Researcher: A phenylalanine sits on a helix near a strand edge of our target, a bacterial nucleotidyltransferase family protein. We start with a 91-residue minibinder.

Target: MRYRDYEEFIAALNAHDVRHLIVGAHAVAFHATPRATNLDIYLGPEEGNATRALAALRAFFGGADLEYSVANLTDPNMVIQLGVAPVRIDLLTSLDGVSSFDEAWDRRVDAGYGPVAAHYLGLEDLIAAKEAAGRPQDRADVASLSKKRAKKKD

Starting binder: MDRSRNYIITDIFFKNDDEIIDFLIEAFEEEFPDRIEDVKISKDDDGNIVITFFIRSDDKDIDEDRVNEFLERLVEEFPEGILYISLVRRR

This is the structural model for those sequences.
């Protein structure tokens, strides 16, 4: 996905009223230390949102018939990957450490991604997701995020 | 597609160039011998070719990392020919 960028994809989701949250490395970059490479999106998994997400994806791909469906976008065990490194987007229908999309949505931080409106996973939910994942980079991210939380309280 | 099996489903978007289709089918069959369950070919609204590979992944020797490594090599080989890649898998 060399000539489509993350801003264009987020704009497509916004244009179709898709409830989504930026998570992972770009959420860490937003809350703490920049190091983003892949864009990770947590999609609201309810059927109406999945229908709008599929429409946004179809529009993003020039109207192509996609080999994934509303059933895939409502299945908590699926990952849809767009592109490959170094420009890769992962769409997740569930997030370990976060039990409810609706509760995470209510705790979101609304901000920007360049000139585009963006919705970020809240700091506490991001820490919880990283703790559940538990990889060495995730533990490093928790340390960085925890320092930002402590400074805000001070 | 057999519901009892796990699949990695890969969409590859090309500029309209039919000769690349045969190359990709051969490359996927060579990389993933006996694992290519189905291949579908279609076009998008701009006339670009979309080829879809259904790769069986119910053995642990074929996983998303293996498929991604191969796809990254393909993109490097055809930097102006491959427009886009999409992949669907179980986590």
């Amino acid at each position: 996905m060399r000539y489509r960028d993350y801003e264009e994809f987020i704009a497509a989701l916004n244009a179709h009223d898709v409830r989504h949250l930026i998570v992972g490395a770009h959420a860490v970059a937003f809350h703490a230390t920049p190091r983003a490479t892949n864009l990770d999106i947590y999609l609201g998994p309810e059927e109406g949102n999945a229908t709008r997400a599929l429409a946004a994806l179809r529009a993003f791909f020039g109207g192509a018939d996609l080999e994934y469906s509303v059933a895939n976008l409502t299945d908590p065990n699926m990952v849809i990957q767009l592109g490959v490194a170094p420009v890769r987007i992962d769409l997740l229908t569930s997030l370990d450490g976060v039990s409810s999309f609706d509760e995470a949505w209510d705790r979101r931080v609304d901000a920007g991604y360049g000139p585009v409106a963006a919705h970020y996973l809240g700091l506490e939910d991001l820490i919880a997701a990283k703790e559940a994942a538990g990889r060495p980079q995730d533990r490093a991210d928790v340390a960085s995020l925890s320092k930002k939380r402590a400074k805000k309280k001070d | 597609m057999d519901r009892s099996r796990n699949y990695i489903i890969t969409d590859i978007f090309f500029k309209n160039d039919d000769e690349i289709i045969d190359f990709l089918i051969e490359a996927f069959e060579e990389e993933f011998p006996d694992r290519i369950e189905d291949v579908k070919i279609s076009k998008d609204d701009d006339g670009n070719i979309v080829i879809t590979f259904f790769i069986r992944s119910d053995d642990k020797d074929i996983d998303e990392d293996r498929v991604n490594e191969f796809l990254e090599r393909l993109v490097e080989e055809f930097p102006e020919g491959i427009l886009y890649i999409s992949l669907v898998r179980r986590r």

Modeller: That is target Phe61. The binder's fourth strand pairs with the target strand around Val79 and Gln81, while its other strands face the target loop carrying Glu67. Every structure and outcome here comes from computed predictions, not measurements.

Researcher: After the replacement S86I, does predicted binding go down?

Modeller: No, it stays about level, so the starting design remains our template, the best so far. On the fourth strand, Ser86 only grazes the target, whereas isoleucine packs against target Phe61, Leu66 and Leu82. But the pose shifts and binder Lys40 loses its salt bridge to target Glu67, perhaps cancelling the gain.

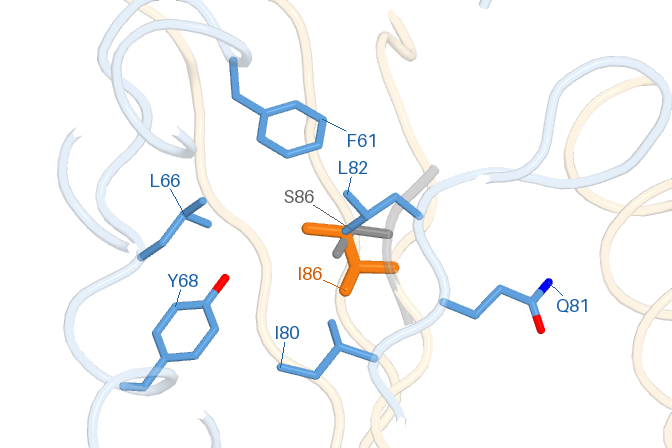
S86I near target Phe61, Leu66 and Leu82, with the old side chain gray, the new one orange and target residues blue. Throughout, dashed lines are the polar contacts of just the one model drawn; the text goes by what most predictions agree on, which may be fewer bonds.

Researcher: Does N68F/L83Y/R90P weaken or strengthen the association?

Modeller: It is predicted to weaken it, and no reliable pose emerges. In the template, binder Asn68 hydrogen-bonds to target Gln81 and binder Arg90 forms a salt bridge with target Asp75. Neither new side chain can do the same, and proline suits strands poorly, though no single cause is isolated.

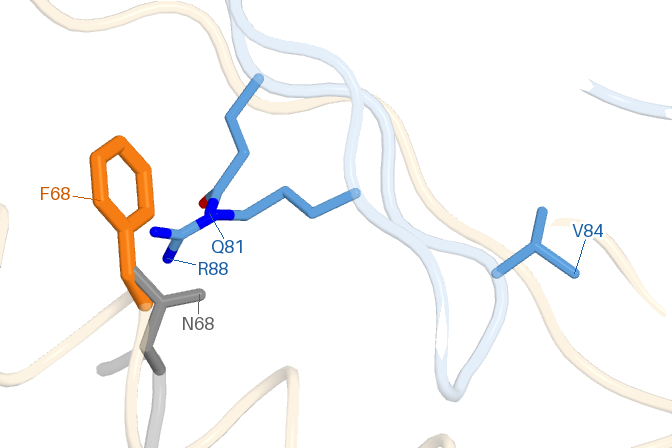
N68F near target Gln81, Val84 and Arg88.

Researcher: Explain whether K40Y/L83V/S86I gains or loses affinity against the template.

Modeller: It loses predicted affinity, leaving the pose uncertain. S86I alone is tolerated, so suspicion falls on the other replacements or the combination. Tyrosine removes the charge with which binder Lys40 meets target Glu67; binder Leu83 has no steady contact to lose.

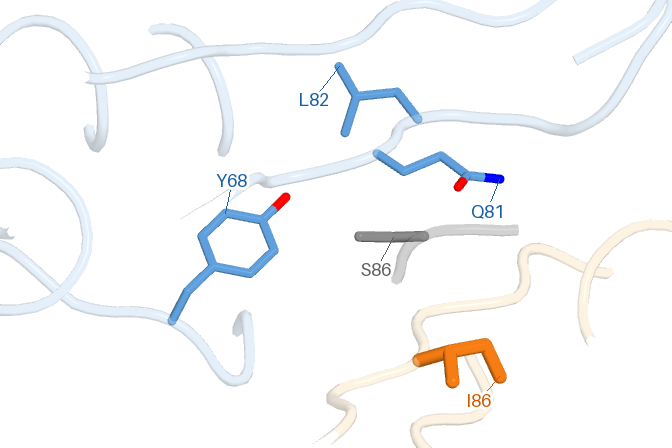
S86I laid onto the template's pose, near target Tyr68, Gln81 and Leu82.

Researcher: Assume Y84I/I85N/R91Y is introduced. Is binding predicted to drop?

Modeller: Yes, sharply, with no dependable pose. In the template, binder Tyr84 rests on target Phe61 and Leu82, binder Ile85 on target Val84, and the binder's terminal Arg91 hydrogen-bonds to target Ser94. Disturbing both ends of the pairing strand together probably costs too much.

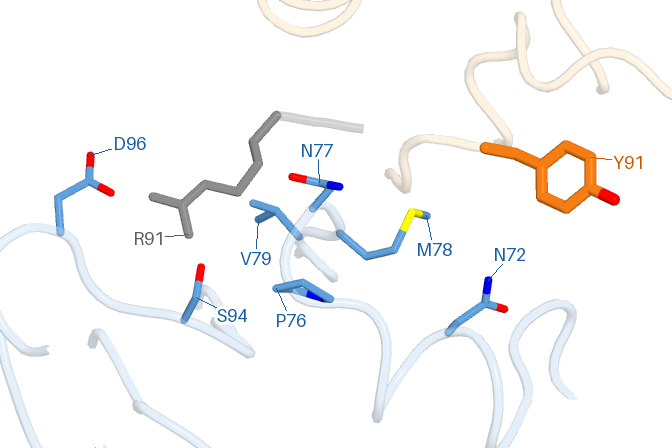
R91Y laid onto the template's pose, near target Asn77, Val79 and Ser94.

Researcher: With K40M/E72K/L83D, does binding go down?

Modeller: Yes, far down in the prediction, and the binder cannot be placed with confidence. Methionine cannot keep binder Lys40's salt bridge, binder Glu72 reverses charge beside target Val84, and aspartate is a poor strand former. Any of these may contribute.

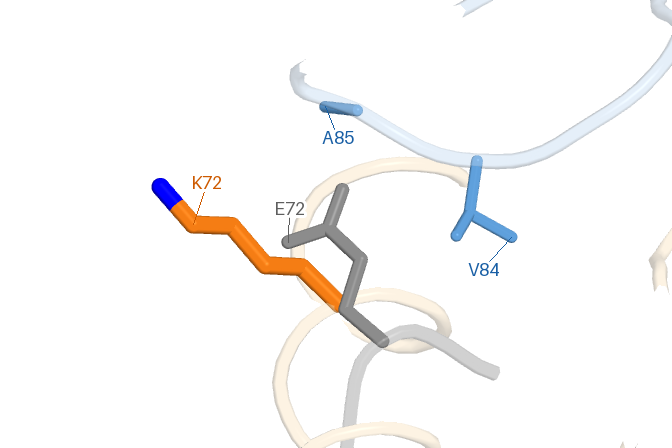
E72K near target Val84 and Ala85.

Researcher: Does F54K/S86A/R89Y weaken or strengthen the association?

Modeller: It strengthens the modelled association and becomes the template. Binder Arg89 sits close to target Arg88; tyrosine swaps that likely repulsion for a hydrogen bond and keeps the backbone pairing with target Val79. Binder Ala86 packs on target Phe61, while binder position 54 gives up its contact with target Glu67. Binder Asp11 also reaches target Leu66 and Tyr68. The credit belongs to the set.

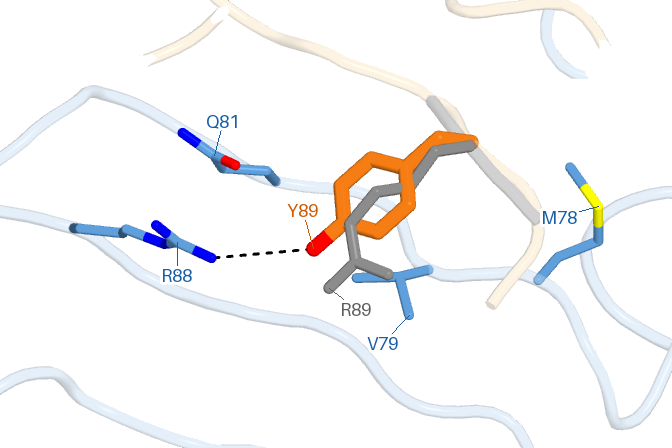
R89Y near target Val79, Gln81 and Arg88.

Researcher: Explain whether L71K gains or loses affinity.

Modeller: It loses a great deal of predicted affinity. On the binder's second helix, lysine still touches target Val84, as leucine does, and adds a hydrogen bond to the backbone of target Gly83. However, binder Asn68 and Asp11 lose their hydrogen bonds to the target. A charge in this hydrophobic spot may unsettle the helix's packing.

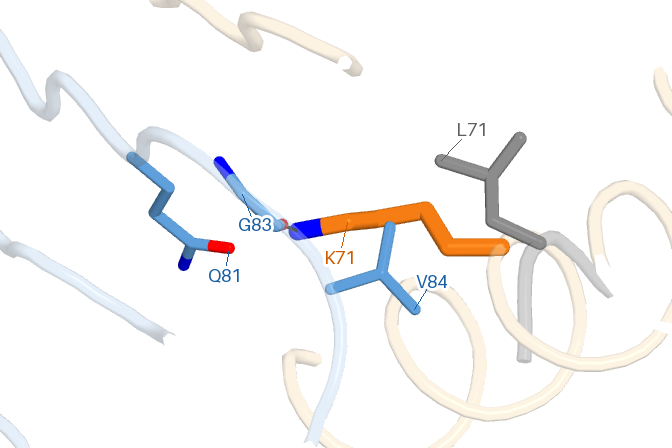
L71K near target Gln81, Gly83 and Val84.

Researcher: Assume E72P/V75A/L87A. Is binding predicted to drop?

Modeller: Yes, steeply, and no convincing pose remains. Proline probably disrupts the binder helix facing target Val84, while the alanines trim that helix and the strand side chain lying against target Gln81.

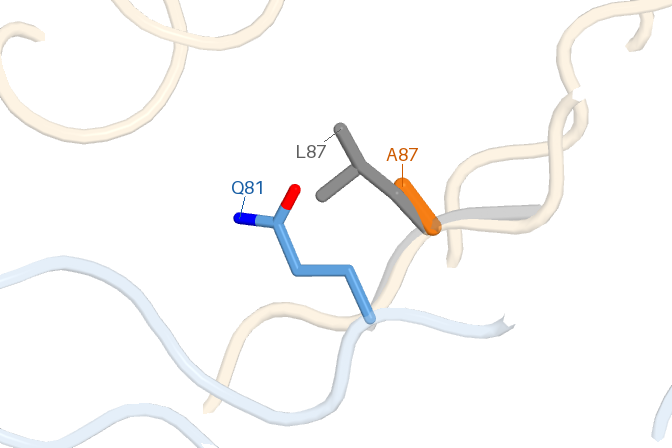
L87A beside target Gln81.

Researcher: After V50W/L83Q/R91N, does binding go down?

Modeller: Yes, the predicted fall is large. Binder Trp50 gains packing on target Ala64, and binder Gln83 makes no steady contact. Binder Asn91 keeps the backbone bond to target Asn77 but loses arginine's hydrogen bonds to target Ser94, plausibly because it is too short. Binder Phe13 also leaves target Phe61.

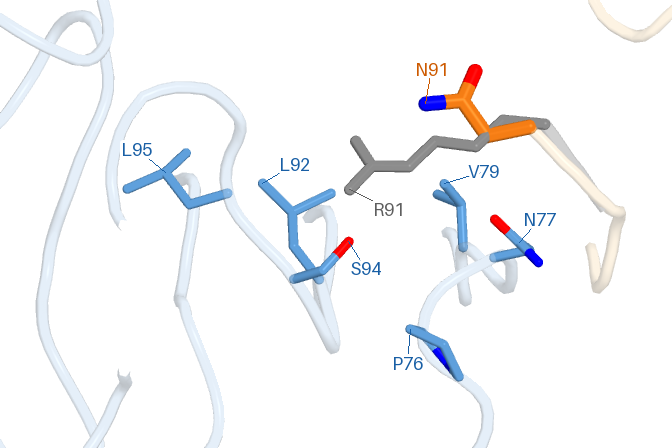
R91N near target Asn77, Val79 and Ser94.

Researcher: Does D45R/Y84W/Y89R weaken or strengthen the association?

Modeller: The prediction is weaker. Binder Trp84 adds contacts with target Met1 and Asp5, but binder Arg45 loses its loop's backbone bond to target Gly62, and binder Arg89 again brings positive charge beside target Arg88. Those costs appear to outweigh the extra packing.

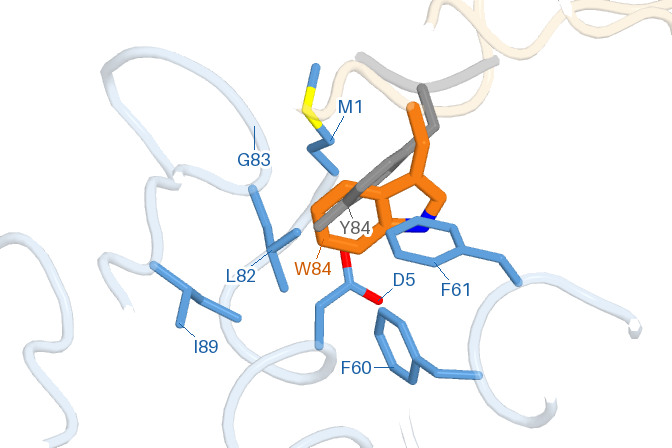
Y84W near target Met1, Asp5, Phe60, Phe61 and Leu82.

Researcher: Explain whether D45E/L83Y/R91H gains or loses affinity.

Modeller: It is expected to lose affinity. Binder Glu45 preserves the bond to target Gly62, and binder Tyr83 only brushes target Met1. Binder His91, like asparagine, keeps the backbone pairing but misses target Ser94, which is one plausible cause.

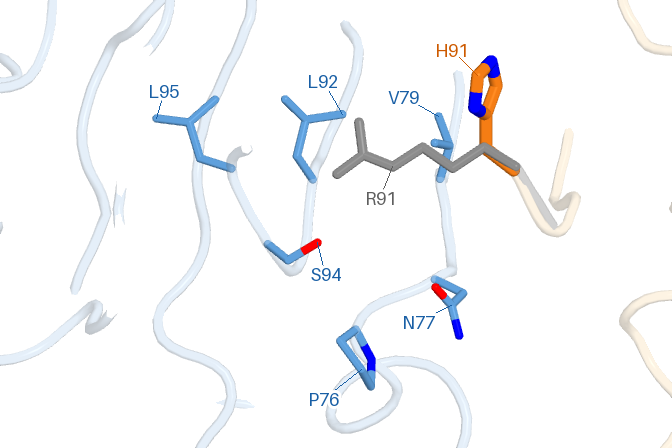
R91H near target Asn77, Val79 and Ser94.

Researcher: Assume R91E alone. Is binding predicted to drop?

Modeller: Yes, heavily, with no trustworthy pose. This trial isolates the position. Arginine's long, hydrogen-bond-donating side chain seems to fasten the binder's end to target Ser94, and a shorter, negative glutamate cannot donate in the same way.

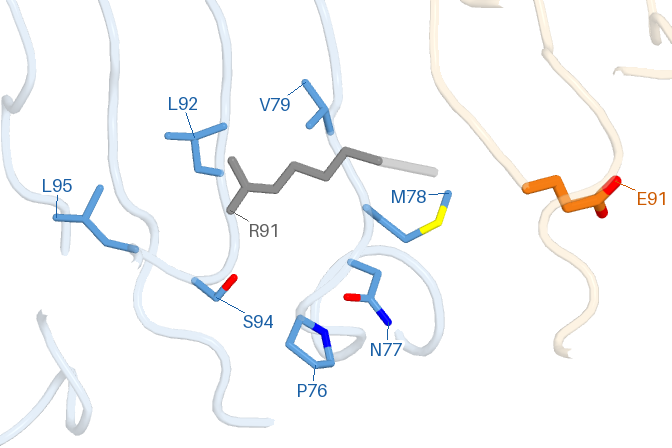
R91E laid onto the template's pose, near target Asn77, Val79 and Ser94.

Researcher: After V88L, does binding go down?

Modeller: No, predicted binding goes up, and this becomes the template. On the pairing strand, valine packs against target Tyr68 and Ile80; leucine keeps those and also reaches target Asn72 and Met78. The longer side chain apparently fills this largely hydrophobic patch better.

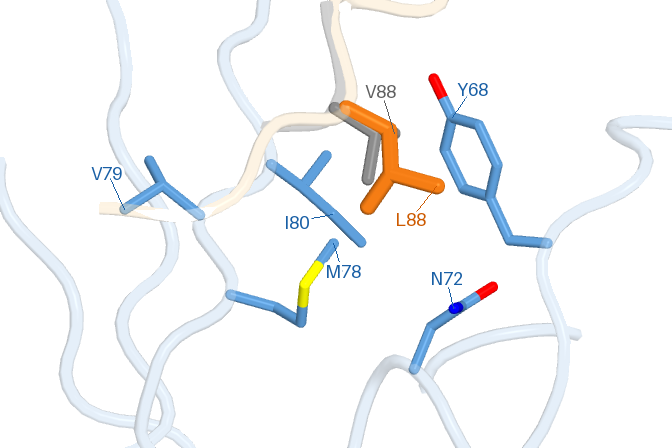
V88L among target Tyr68, Asn72, Met78 and Ile80.

Researcher: Does D38K/E64S/V67A weaken or strengthen the association?

Modeller: It strengthens it in the model, giving a new template. On the binder's second strand, Asp38 has no steady contact, whereas lysine joins binder Lys40 in forming a salt bridge with target Glu67. That is the likeliest explanation, though the helix replacements, which make no steady target contact, may act indirectly.

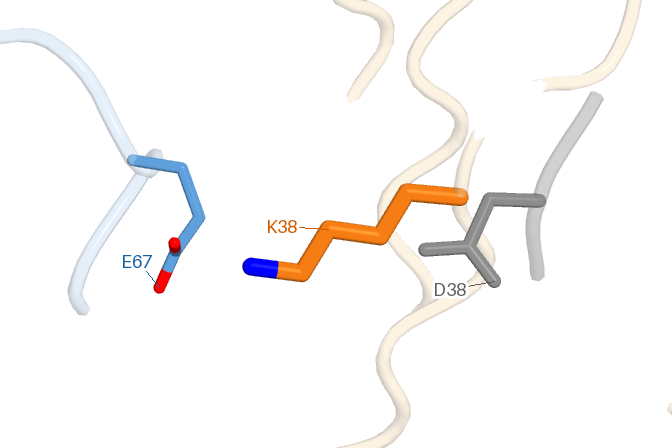
D38K beside target Glu67.

Researcher: Explain whether K40I/Y84F/A86L gains or loses affinity.

Modeller: It suffers a large predicted loss. Binder Ile40 still touches target Glu67, but without the salt bridge. Binder Phe84 keeps tyrosine's contact with target Phe61, and binder Leu86 adds packing on target Leu66 and Leu82, while binder Phe13 loses target Leu66. The missing charge or crowding could be responsible.

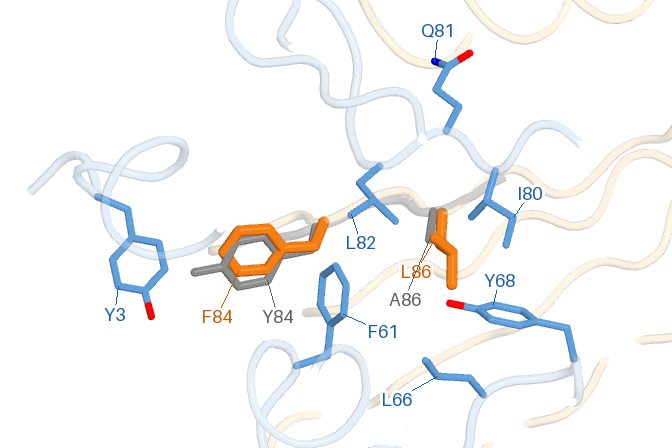
A86L and Y84F near target Phe61, Leu66 and Leu82.

Researcher: Assume D65E. Is binding predicted to drop?

Modeller: No, it is predicted to stay about level, so the template stands. This binder helix position keeps its charge and has no steady target contact either way.

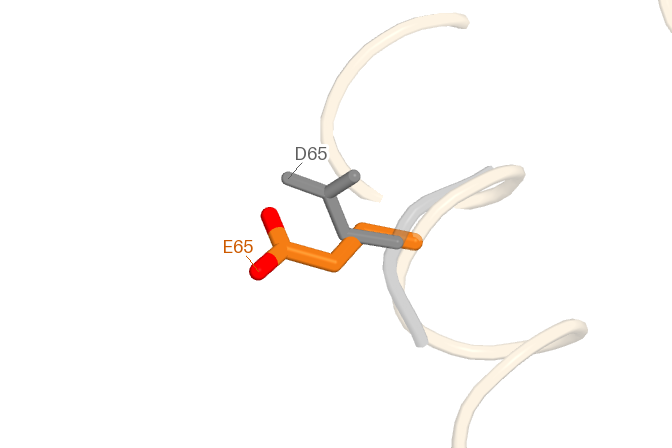
D65E, with no target residue close enough to be drawn.

Researcher: Which design is best overall?

Modeller: The one combining F54K/S86A/R89Y, V88L and D38K/E64S/V67A. Its predicted binding is far better than the start's, with a confidently modelled interface.

Final binder: MDRSRNYIITDIFFKNDDEIIDFLIEAFEEEFPDRIEKVKISKDDDGNIVITFKIRSDDKDIDSDRANEFLERLVEEFPEGILYIALLYRR

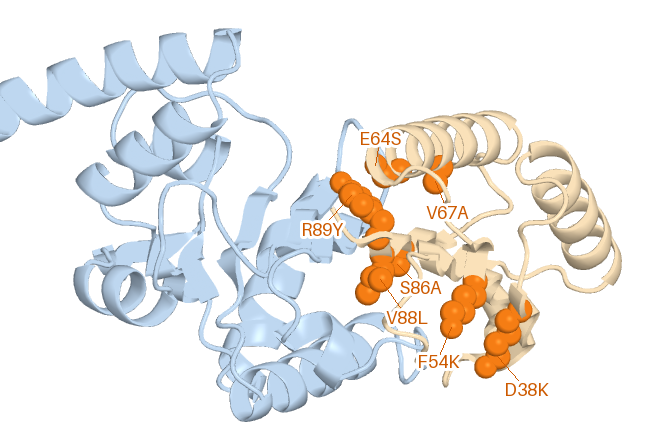
The final complex, with the target pale blue, the binder pale orange and side chains differing from the start as orange spheres.

Researcher: What does this target want from a binder?

Modeller: The predictions favor a binder strand paired with the backbone of target Asn77, Val79, Gln81 and Gly83. Along it, the clearest preferences are Leu88 against target Tyr68, Met78 and Ile80, and Arg91 reaching target Ser94.

With evidence only from combined replacements, they also favor binder Tyr89 beside target Arg88, binder Arg90 by target Asp75, and binder Lys38 and Lys40 at target Glu67. Binder Phe13 and Tyr84 cover target Phe61 with aromatic rings.

They disfavor lysine at binder position 71, glutamate at 91 and, less certainly, arginine at 89 or proline in the contacting helix and strand. Extra bulk at binder positions 84 and 86 adds contacts in these trials without a predicted gain.